Client: My target is a protein-glutamate methylesterase from Bacteroidota.

Target sequence: MKSLPTLLVIGGSAGSLEVLMQLLPELKMDWPLAMIIVLHRKADSETLLSDLLSTKTCLCVKEAEEKDILLAGCIYVAPADYHLLIEPDGSLTLDASEKVHYSRPSIDVTFISAAEACGDRLYCLLLSGANMDGAEGLQIVHELGGFTAVQDPETAEASFMPKCAISTAKVDKVLNIREMIDFVRDLKE

Starting minibinder: SGYSEEERERQRRRLGLIVMIKLYRYRYNRLIEKIENGEDTEEVRKEAKEKLEKVKELEKELKEVEQ

The two are predicted to dock like this:
């Protein structure tokens, strides 16, 4: 039976863009997963995050749109002011419901949605950031069989987010920047 | 062809409610664990009741969406 591609969801806030700028160049054209990126951003940003990230990788990068389908080798960026949800058939939907942890998009919301849709075909990685968003979602990802990873707080510009996740969730791996790059690059379908 | 606009909107609401129910159930369960582990205070019990009431509200809304 054909199924959804294996999915990597990456979340972060303060300092996480710098990590992504180091990670994305290391991925080759044949990287076999789908990726979703959920970053908290200032409402007044002048540049689409997807445009910036697309300059750093050979993979397809786009801002997620209603009805997009998750495809291997493609990166989908959650737009500002919406929660990004994953339907069981692998299509994406945008939800303008209430903020979670003062954020829309919320990392928790997308982690939980991905876990519901993908089960154990899911990797979640939480990066540098300044609030607790993502920590509860990671524990739910673990409970539903997904793989949980967190940036080593000692390498994070803003360590609160990864520290909160480590204290809240069962985390399978804590990764410094080099380890994270190696880990993500070497993921298999 | 694909879903109608109304079906798409209904499924979006359904999906969002499922996610939020799971989040508030998790929060409720964590508070119950605190009580069982000896952190049984009026404040913890009040928070647990609030999370459970939120779950019930969301479940009622989900039932209406599924109708």
């Amino acid at each position: 039976m054909k199924s959804l591609p294996t999915l990597l969801v990456i979340g972060g806030s303060a300092g996480s863009l710098e990590v992504l700028m180091q990670l994305l160049p290391e991925l080759k054209m044949d990287w076999p997963l789908a990726m979703i990126i959920v970053l908290h951003r200032k409402a007044d940003s002048e540049t689409l995050l997807s445009d910036l990230l697309s300059t750093k990788t050979c993979l397809c990068v786009k801002e997620a749109e209603e009805k997009d389908i998750l495809l291997a080798g493609c990166i989908y960026v959650a737009p500002a002011d919406y929660h990004l949800l994953i339907e069981p058939d692998g299509s994406l939907t945008l939800d303008a419901s209430e903020k979670v942890h003062y954020s829309r998009p919320s990392i928790d919301v997308t982690f939980i949605s991905a876990a519901e849709a993908c089960g154990d075909r899911l990797y979640c990685l939480l990066l540098s950031g300044a609030n607790m968003d993502g920590a509860e979602g990671l524990q739910i990802v673990h409970e539903l069989g997904g793989f949980t990873a967190v940036q080593d707080p000692e390498t994070a510009e803003a360590s609160f987010m990864p520290k909160c996740a480590i204290s809240t969730a069962k985390v399978d791996k804590v990764l410094n920047i080099r380890e994270m790059i190696d880990f993500v690059r070497d993921l298999k379908e | 062809s694909g879903y109608s606009e109304e079906e798409r909107e209904r499924q979006r609401r359904r999906l969002g409610l499922i996610v939020m129910i799971k989040l508030y159930r998790y929060r409720y369960n964590r508070l119950i664990e605190k009580i069982e582990n000896g952190e049984d205070t009026e404040e913890v019990r009040k928070e647990a009741k609030e999370k459970l009431e939120k779950v019930k509200e969301l479940e009622k809304e989900l039932k209406e969406v599924e109708q």

Consultant: Every structure here, and every verdict on whether binding rises, falls or holds, is computed rather than measured.

Client: Is binding preserved, improved or reduced following I to L at position 18 and K to R at position 22 in the binder's first helix?

Consultant: Improved, by prediction. L18 gives up I18's contact with the target's E116. R22 keeps the salt bridge to E116 and the packing against I112 and I140, and also reaches L144. Its longer reach may help, though the substitutions came together. Both enter the template, our best design so far.

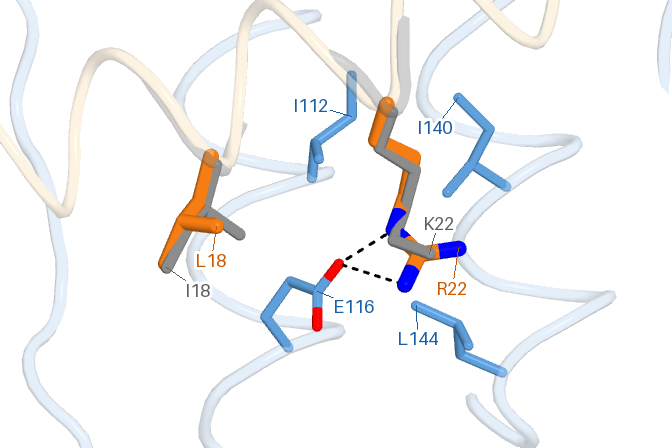
I to L at position 18 and K to R at position 22 near I112, E116, I140 and L144, with old side chains gray, new ones orange and target residues blue. Here and below, any dashes link polar atoms that lie close in one sampled model; only those that persist from model to model count as bonds in the text.

Client: How do L to K at position 23 and Y to F at position 26 change affinity?

Consultant: They probably lower it sharply. L23 lay against the target's I112 and E136, and Y26 against E136, Q139 and I140. No reliable binding arrangement now emerges, so I cannot separate the added charge from the lost hydroxyl.

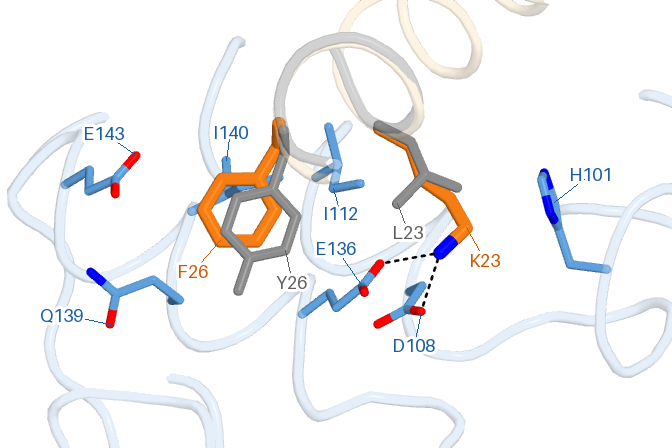
L to K at position 23 and Y to F at position 26, with target I112, E136, Q139 and I140.

Client: Does G to F at position 16 leave binding intact?

Consultant: Yes, and it greatly improves predicted binding. Glycine only grazed the target's L85 and D95. The ring nestles against H83, D95, S97, E98, V100 and V109, apparently filling an empty pocket. The binder's R13 also gains a hydrogen bond to S97 and a salt bridge to E98. F16 joins the template.

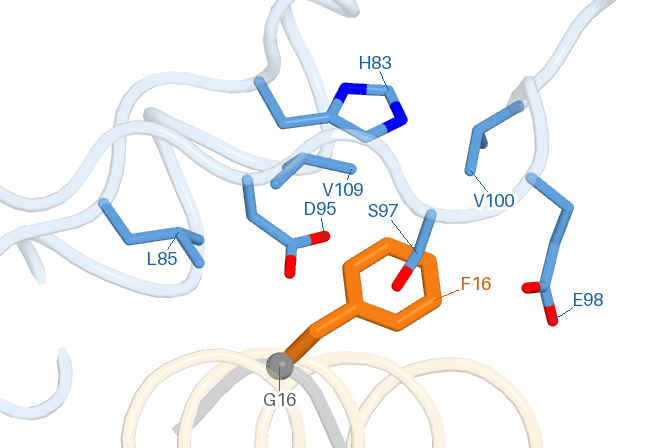
G to F at position 16, among target H83, D95, S97, E98, V100 and V109.

Client: Comment on whether F to W at position 16 with R to H at position 27 favours binding.

Consultant: The pair is predicted to disfavour it strongly. W16 keeps most of the ring's contacts but loses the target's V100, while H27 trades a salt bridge with E136 for a hydrogen bond. A poorer fit or weaker charge pairing could be responsible.

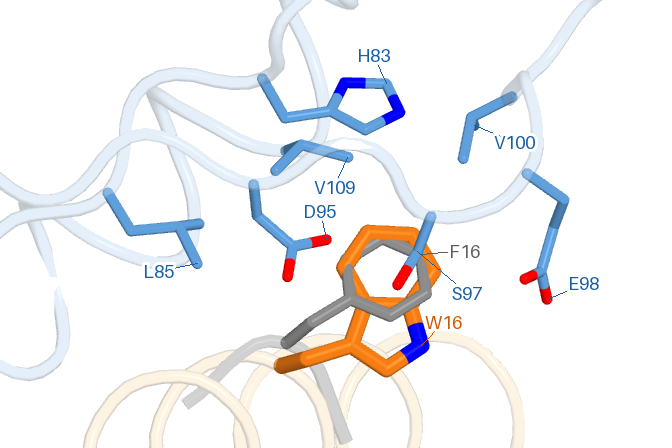
F to W at position 16, beside target H83, V100 and V109.

Client: Would you expect F to R at position 16 and R to L at position 27 to destabilise the complex?

Consultant: Yes, it is likely much destabilised. R16 pairs with the target's D95 but leaves H83, E98, V100 and V109. L27 still touches E136 but cannot form a salt bridge. Either could contribute.

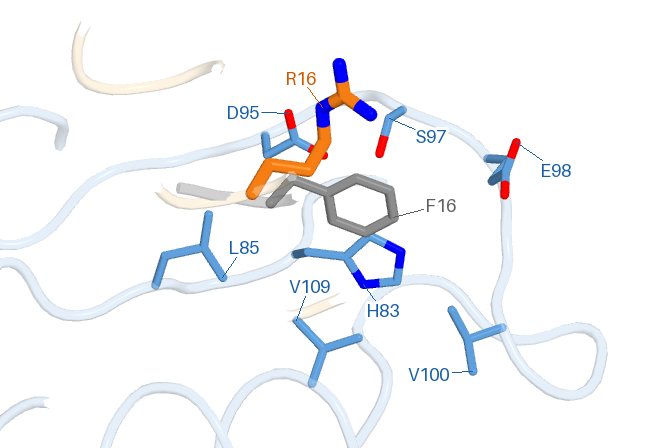
F to R at position 16, with target H83, D95, V100 and V109.

Client: Should I expect Y to E at position 3 and Q to H at position 11 to leave binding intact, or change it?

Consultant: Expect a change for the better. Position 3, in a binder loop, has no lasting target contact either way. Q11 had none, but H11 rests against the target's E87 and hydrogen-bonds to it, making it the likelier contributor, though it is not isolated. The template takes both.

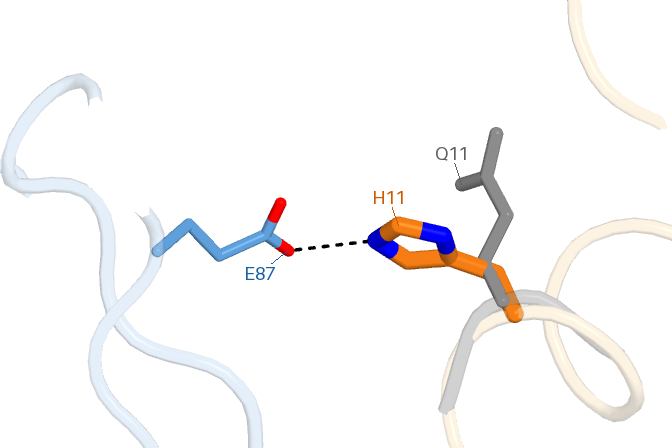
Q to H at position 11, beside target E87.

Client: Is binding preserved, improved or reduced following M to L at position 20 and R to M at position 27?

Consultant: Reduced, in the model. M20 rested on the target's V100, which the shorter leucine only brushes. M27 touches H101 and E136, but without arginine's salt bridge. Reach and charge may both matter.

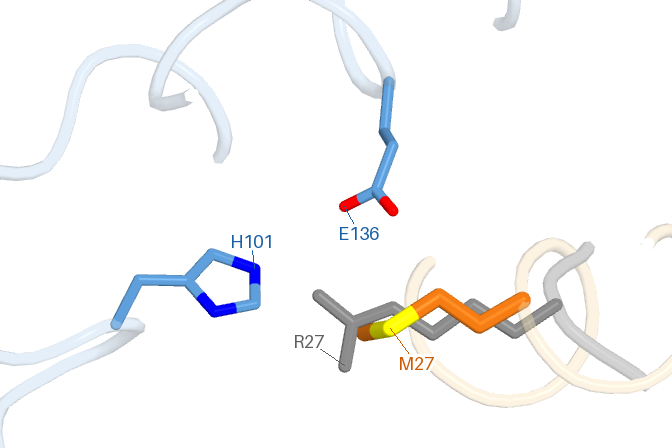
R to M at position 27, near target H101 and E136.

Client: How do L to A at position 23 and R to K at position 27 change affinity?

Consultant: They probably lower it greatly. Alanine scarcely reaches the target's I112, where leucine packed. K27, though still positive, leaves E136 for L144, suggesting that the helix shifts without its former anchors.

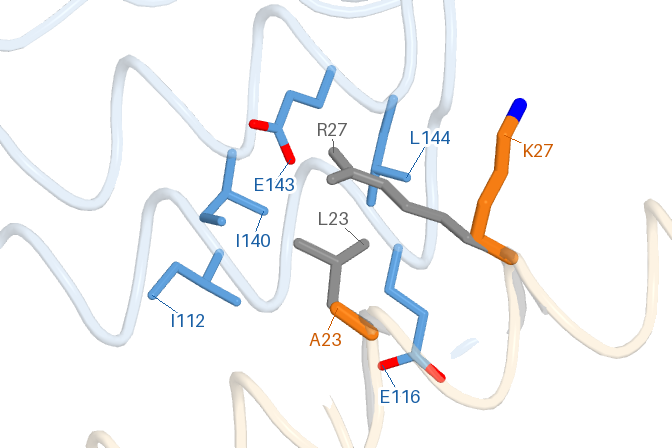
L to A at position 23 and R to K at position 27 near target I112, I140 and L144, with the old binder overlaid on the new pose.

Client: Do R to H at position 12 and F to Y at position 16 leave binding intact?

Consultant: No, they impair predicted binding. H12 has only a hydrogen bond to the target's E66, where arginine formed a salt bridge. Y16 hydrogen-bonds to E98's backbone but loses V100 and V109. The new polar contacts apparently fail to compensate.

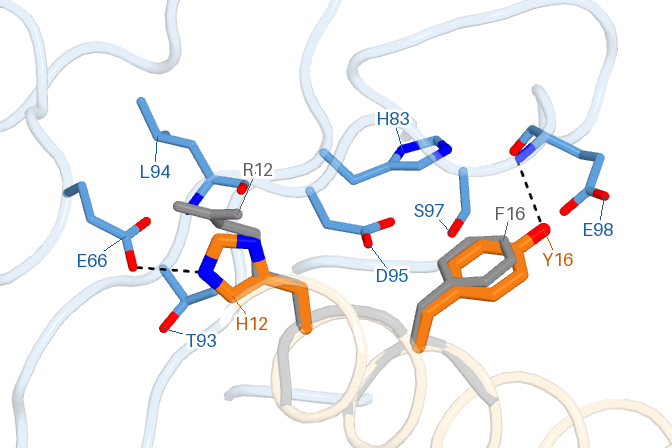
R to H at position 12 and F to Y at position 16, with target E66, H83, D95 and E98.

Client: Do F to G at position 16 and R to K at position 22 favour or disfavour binding?

Consultant: They are predicted to disfavour it heavily. Glycine vacates the pocket, and the binder's R13 loses the target's S97 and E98. K22 keeps the E116 salt bridge but misses L144. Given the third round, the missing ring probably dominates.

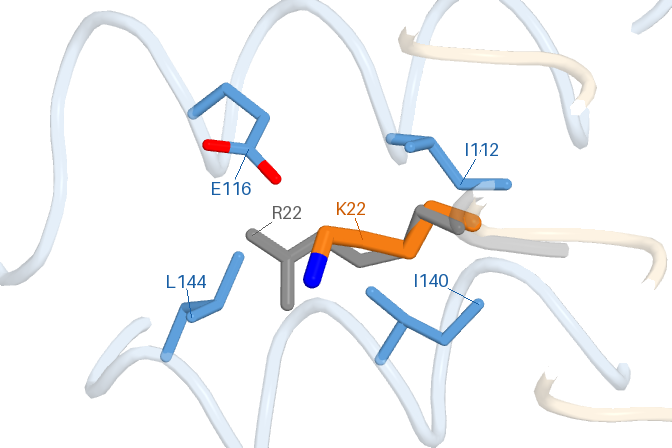
R to K at position 22, beside target I112, E116, I140 and L144.

Client: Would you expect F to R at position 16, alone, to destabilise the complex?

Consultant: Yes, likely severely. Arginine again bridges to the target's D95 while abandoning H83 and both valines. With no other substitution involved, this suggests a salt bridge cannot replace the ring's hydrophobic packing, even with acidic residues nearby.

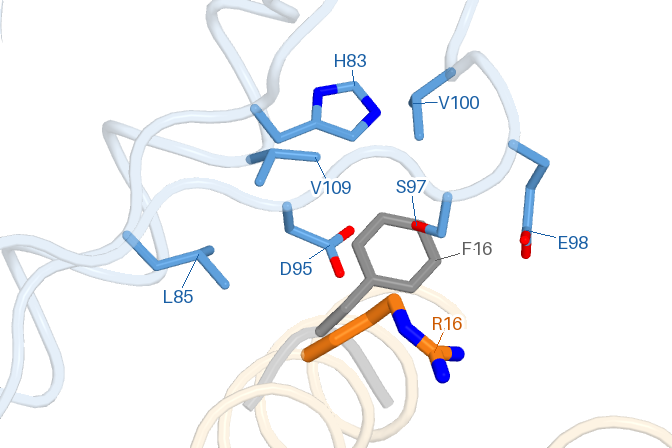
F to R at position 16, near target H83, D95, S97, V100 and V109.

Client: Should I expect Y to H at position 26 and R to W at position 27 to change binding?

Consultant: Yes, for the worse, by prediction. H26 keeps the target's I140 and hydrogen-bonds to E143, but loses E136 and Q139. W27 leaves E136 for H101 and M132. The binder's R30 takes over the E136 salt bridge, seemingly without making up the difference.

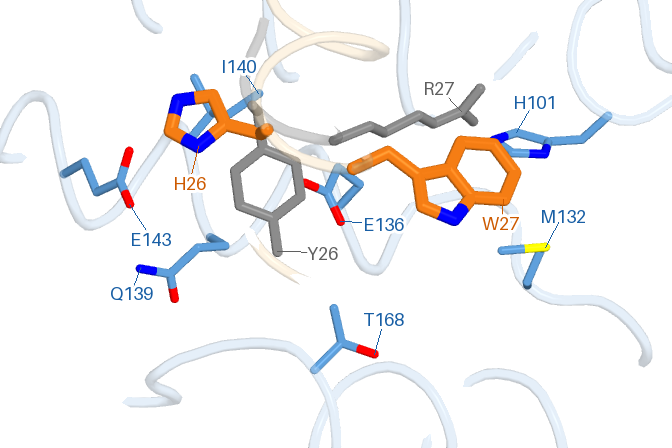
Y to H at position 26 and R to W at position 27, with target H101, M132, E136, I140 and E143.

Client: Is binding preserved, improved or reduced following L to A at position 18 and R to N at position 27?

Consultant: Predicted binding is reduced. L18 only skimmed the target's E116, so alanine gives up little contact. The short, neutral N27 hardly reaches E136, making the lost salt bridge my main suspect.

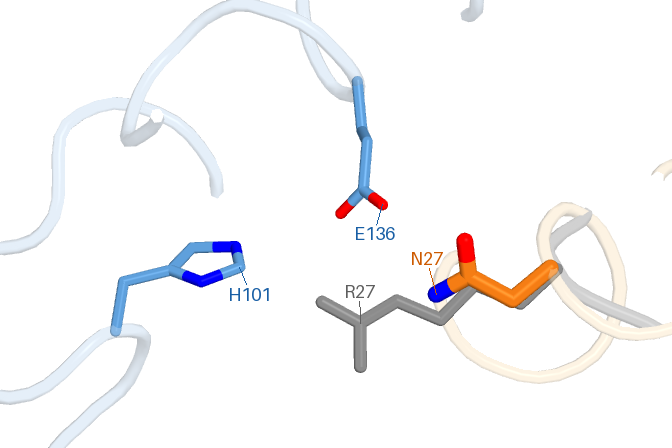
R to N at position 27, near target H101 and E136.

Client: How do L to R at position 23 and V to T at position 44 change affinity?

Consultant: They probably lower it steeply. Position 44, on the binder's second helix, makes no stable target contact either way. The binder docks differently, with R23 bridging to the target's E87 and E116 instead of lying on I112 and E136. Leucine's hydrophobic seat may not tolerate a charge.

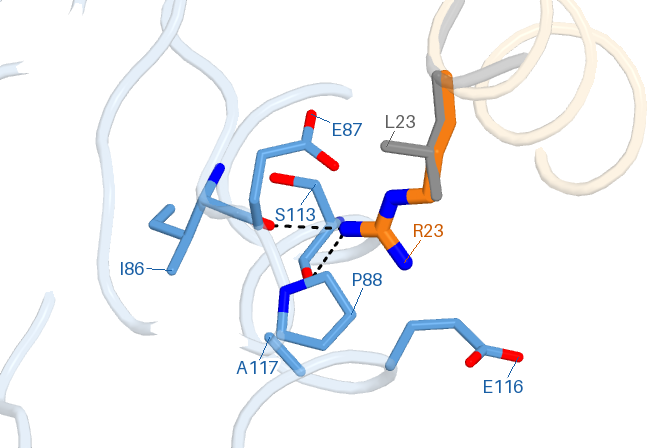
L to R at position 23 near target I86, E87, S113 and E116, with the old binder overlaid on the new pose.

Client: Do H to K at position 11 and F to T at position 16 leave binding intact?

Consultant: No, modelled binding suffers badly. K11 loses the hydrogen bond to the target's E87 and barely reaches it, despite the opposite charge. T16 merely grazes the pocket and looks too small to fill it.

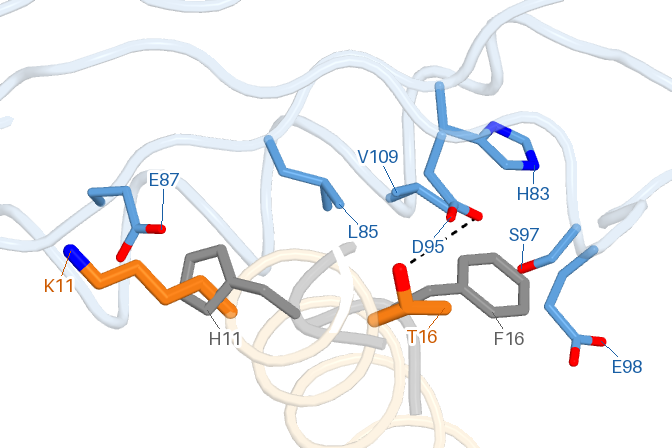
H to K at position 11 and F to T at position 16, with target L85, E87, D95 and S97.

Client: Comment on whether R to E at position 22 with Y to F at position 26 favours binding.

Consultant: The predictions strongly disfavour it, giving no dependable docked structure. Glutamate would face the target's E116, plausibly turning attraction into repulsion. However, F26 also appeared in the second round, with the same result, so the missing hydroxyl may matter too.

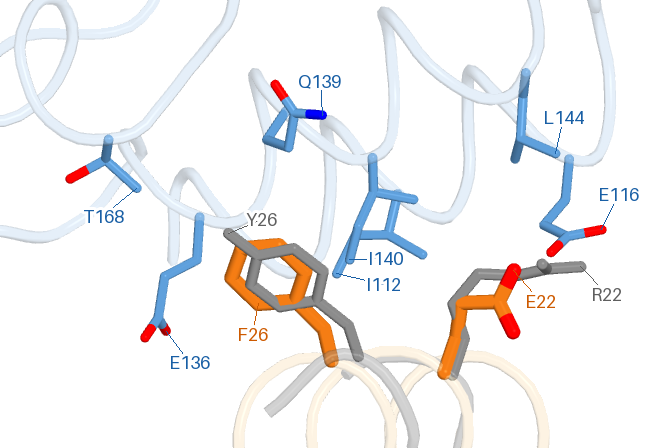
R to E at position 22 and Y to F at position 26, with target E116, E136, Q139 and I140.

Client: Would you expect F to D at position 16 to destabilise the complex?

Consultant: Yes, it is likely greatly destabilised. Aspartate loses the ring's packing and sits near the target's D95, where like charges should repel. The binder's R13 also lets go of S97 and E98.

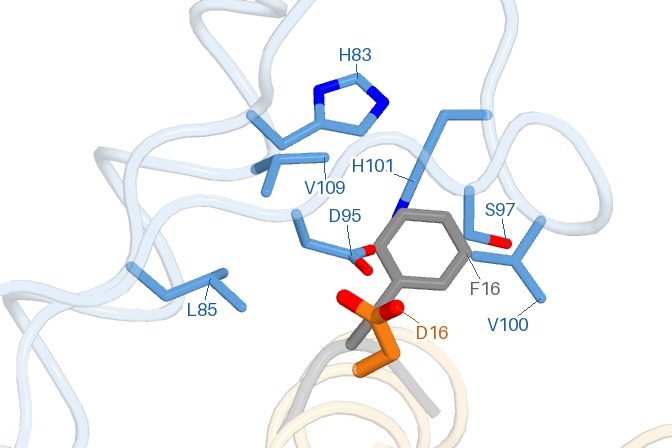
F to D at position 16, beside target H83, D95, V100 and V109.

Client: Which design comes out best?

Consultant: The template from the sixth round, carrying E3, H11, F16, L18 and R22. It is predicted to bind far better than the start, with a confidently modelled interface.

Its sequence: SGESEEERERHRRRLFLLVMIRLYRYRYNRLIEKIENGEDTEEVRKEAKEKLEKVKELEKELKEVEQ

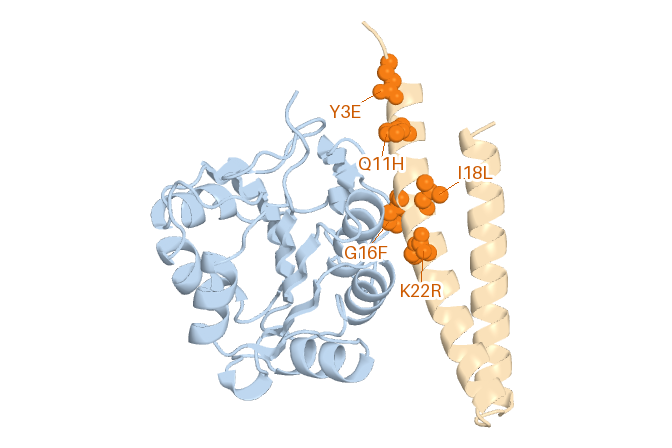
The final complex, with the target pale blue, the binder pale orange and side chains that differ from the start as orange spheres.

Client: So what does this target want from a binder?

Consultant: The predictions favour one helix with a hydrophobic centre and positive residues around it. The clearest preference is phenylalanine at binder position 16, reaching the target's H83, V100 and V109. Along the same face, they favour M20 on V100, L23 on I112 and Y26 on Q139 and I140, with the unvaried L15 and V19 adding packing.

Around these, the binder's R12, R13, R22 and R27 pair with the target's E66, E98, E116 and E136 respectively, while R8 and H11 engage E87. Most of these preferences are less certain, coming from paired substitutions or from contacts alone.

The predictions argue against small or charged residues at positions 16 and 23, an acid at 22, and giving up arginine at 27. Even on this acidic surface, a new salt bridge appears to be a poor trade for well-fitted hydrophobic packing.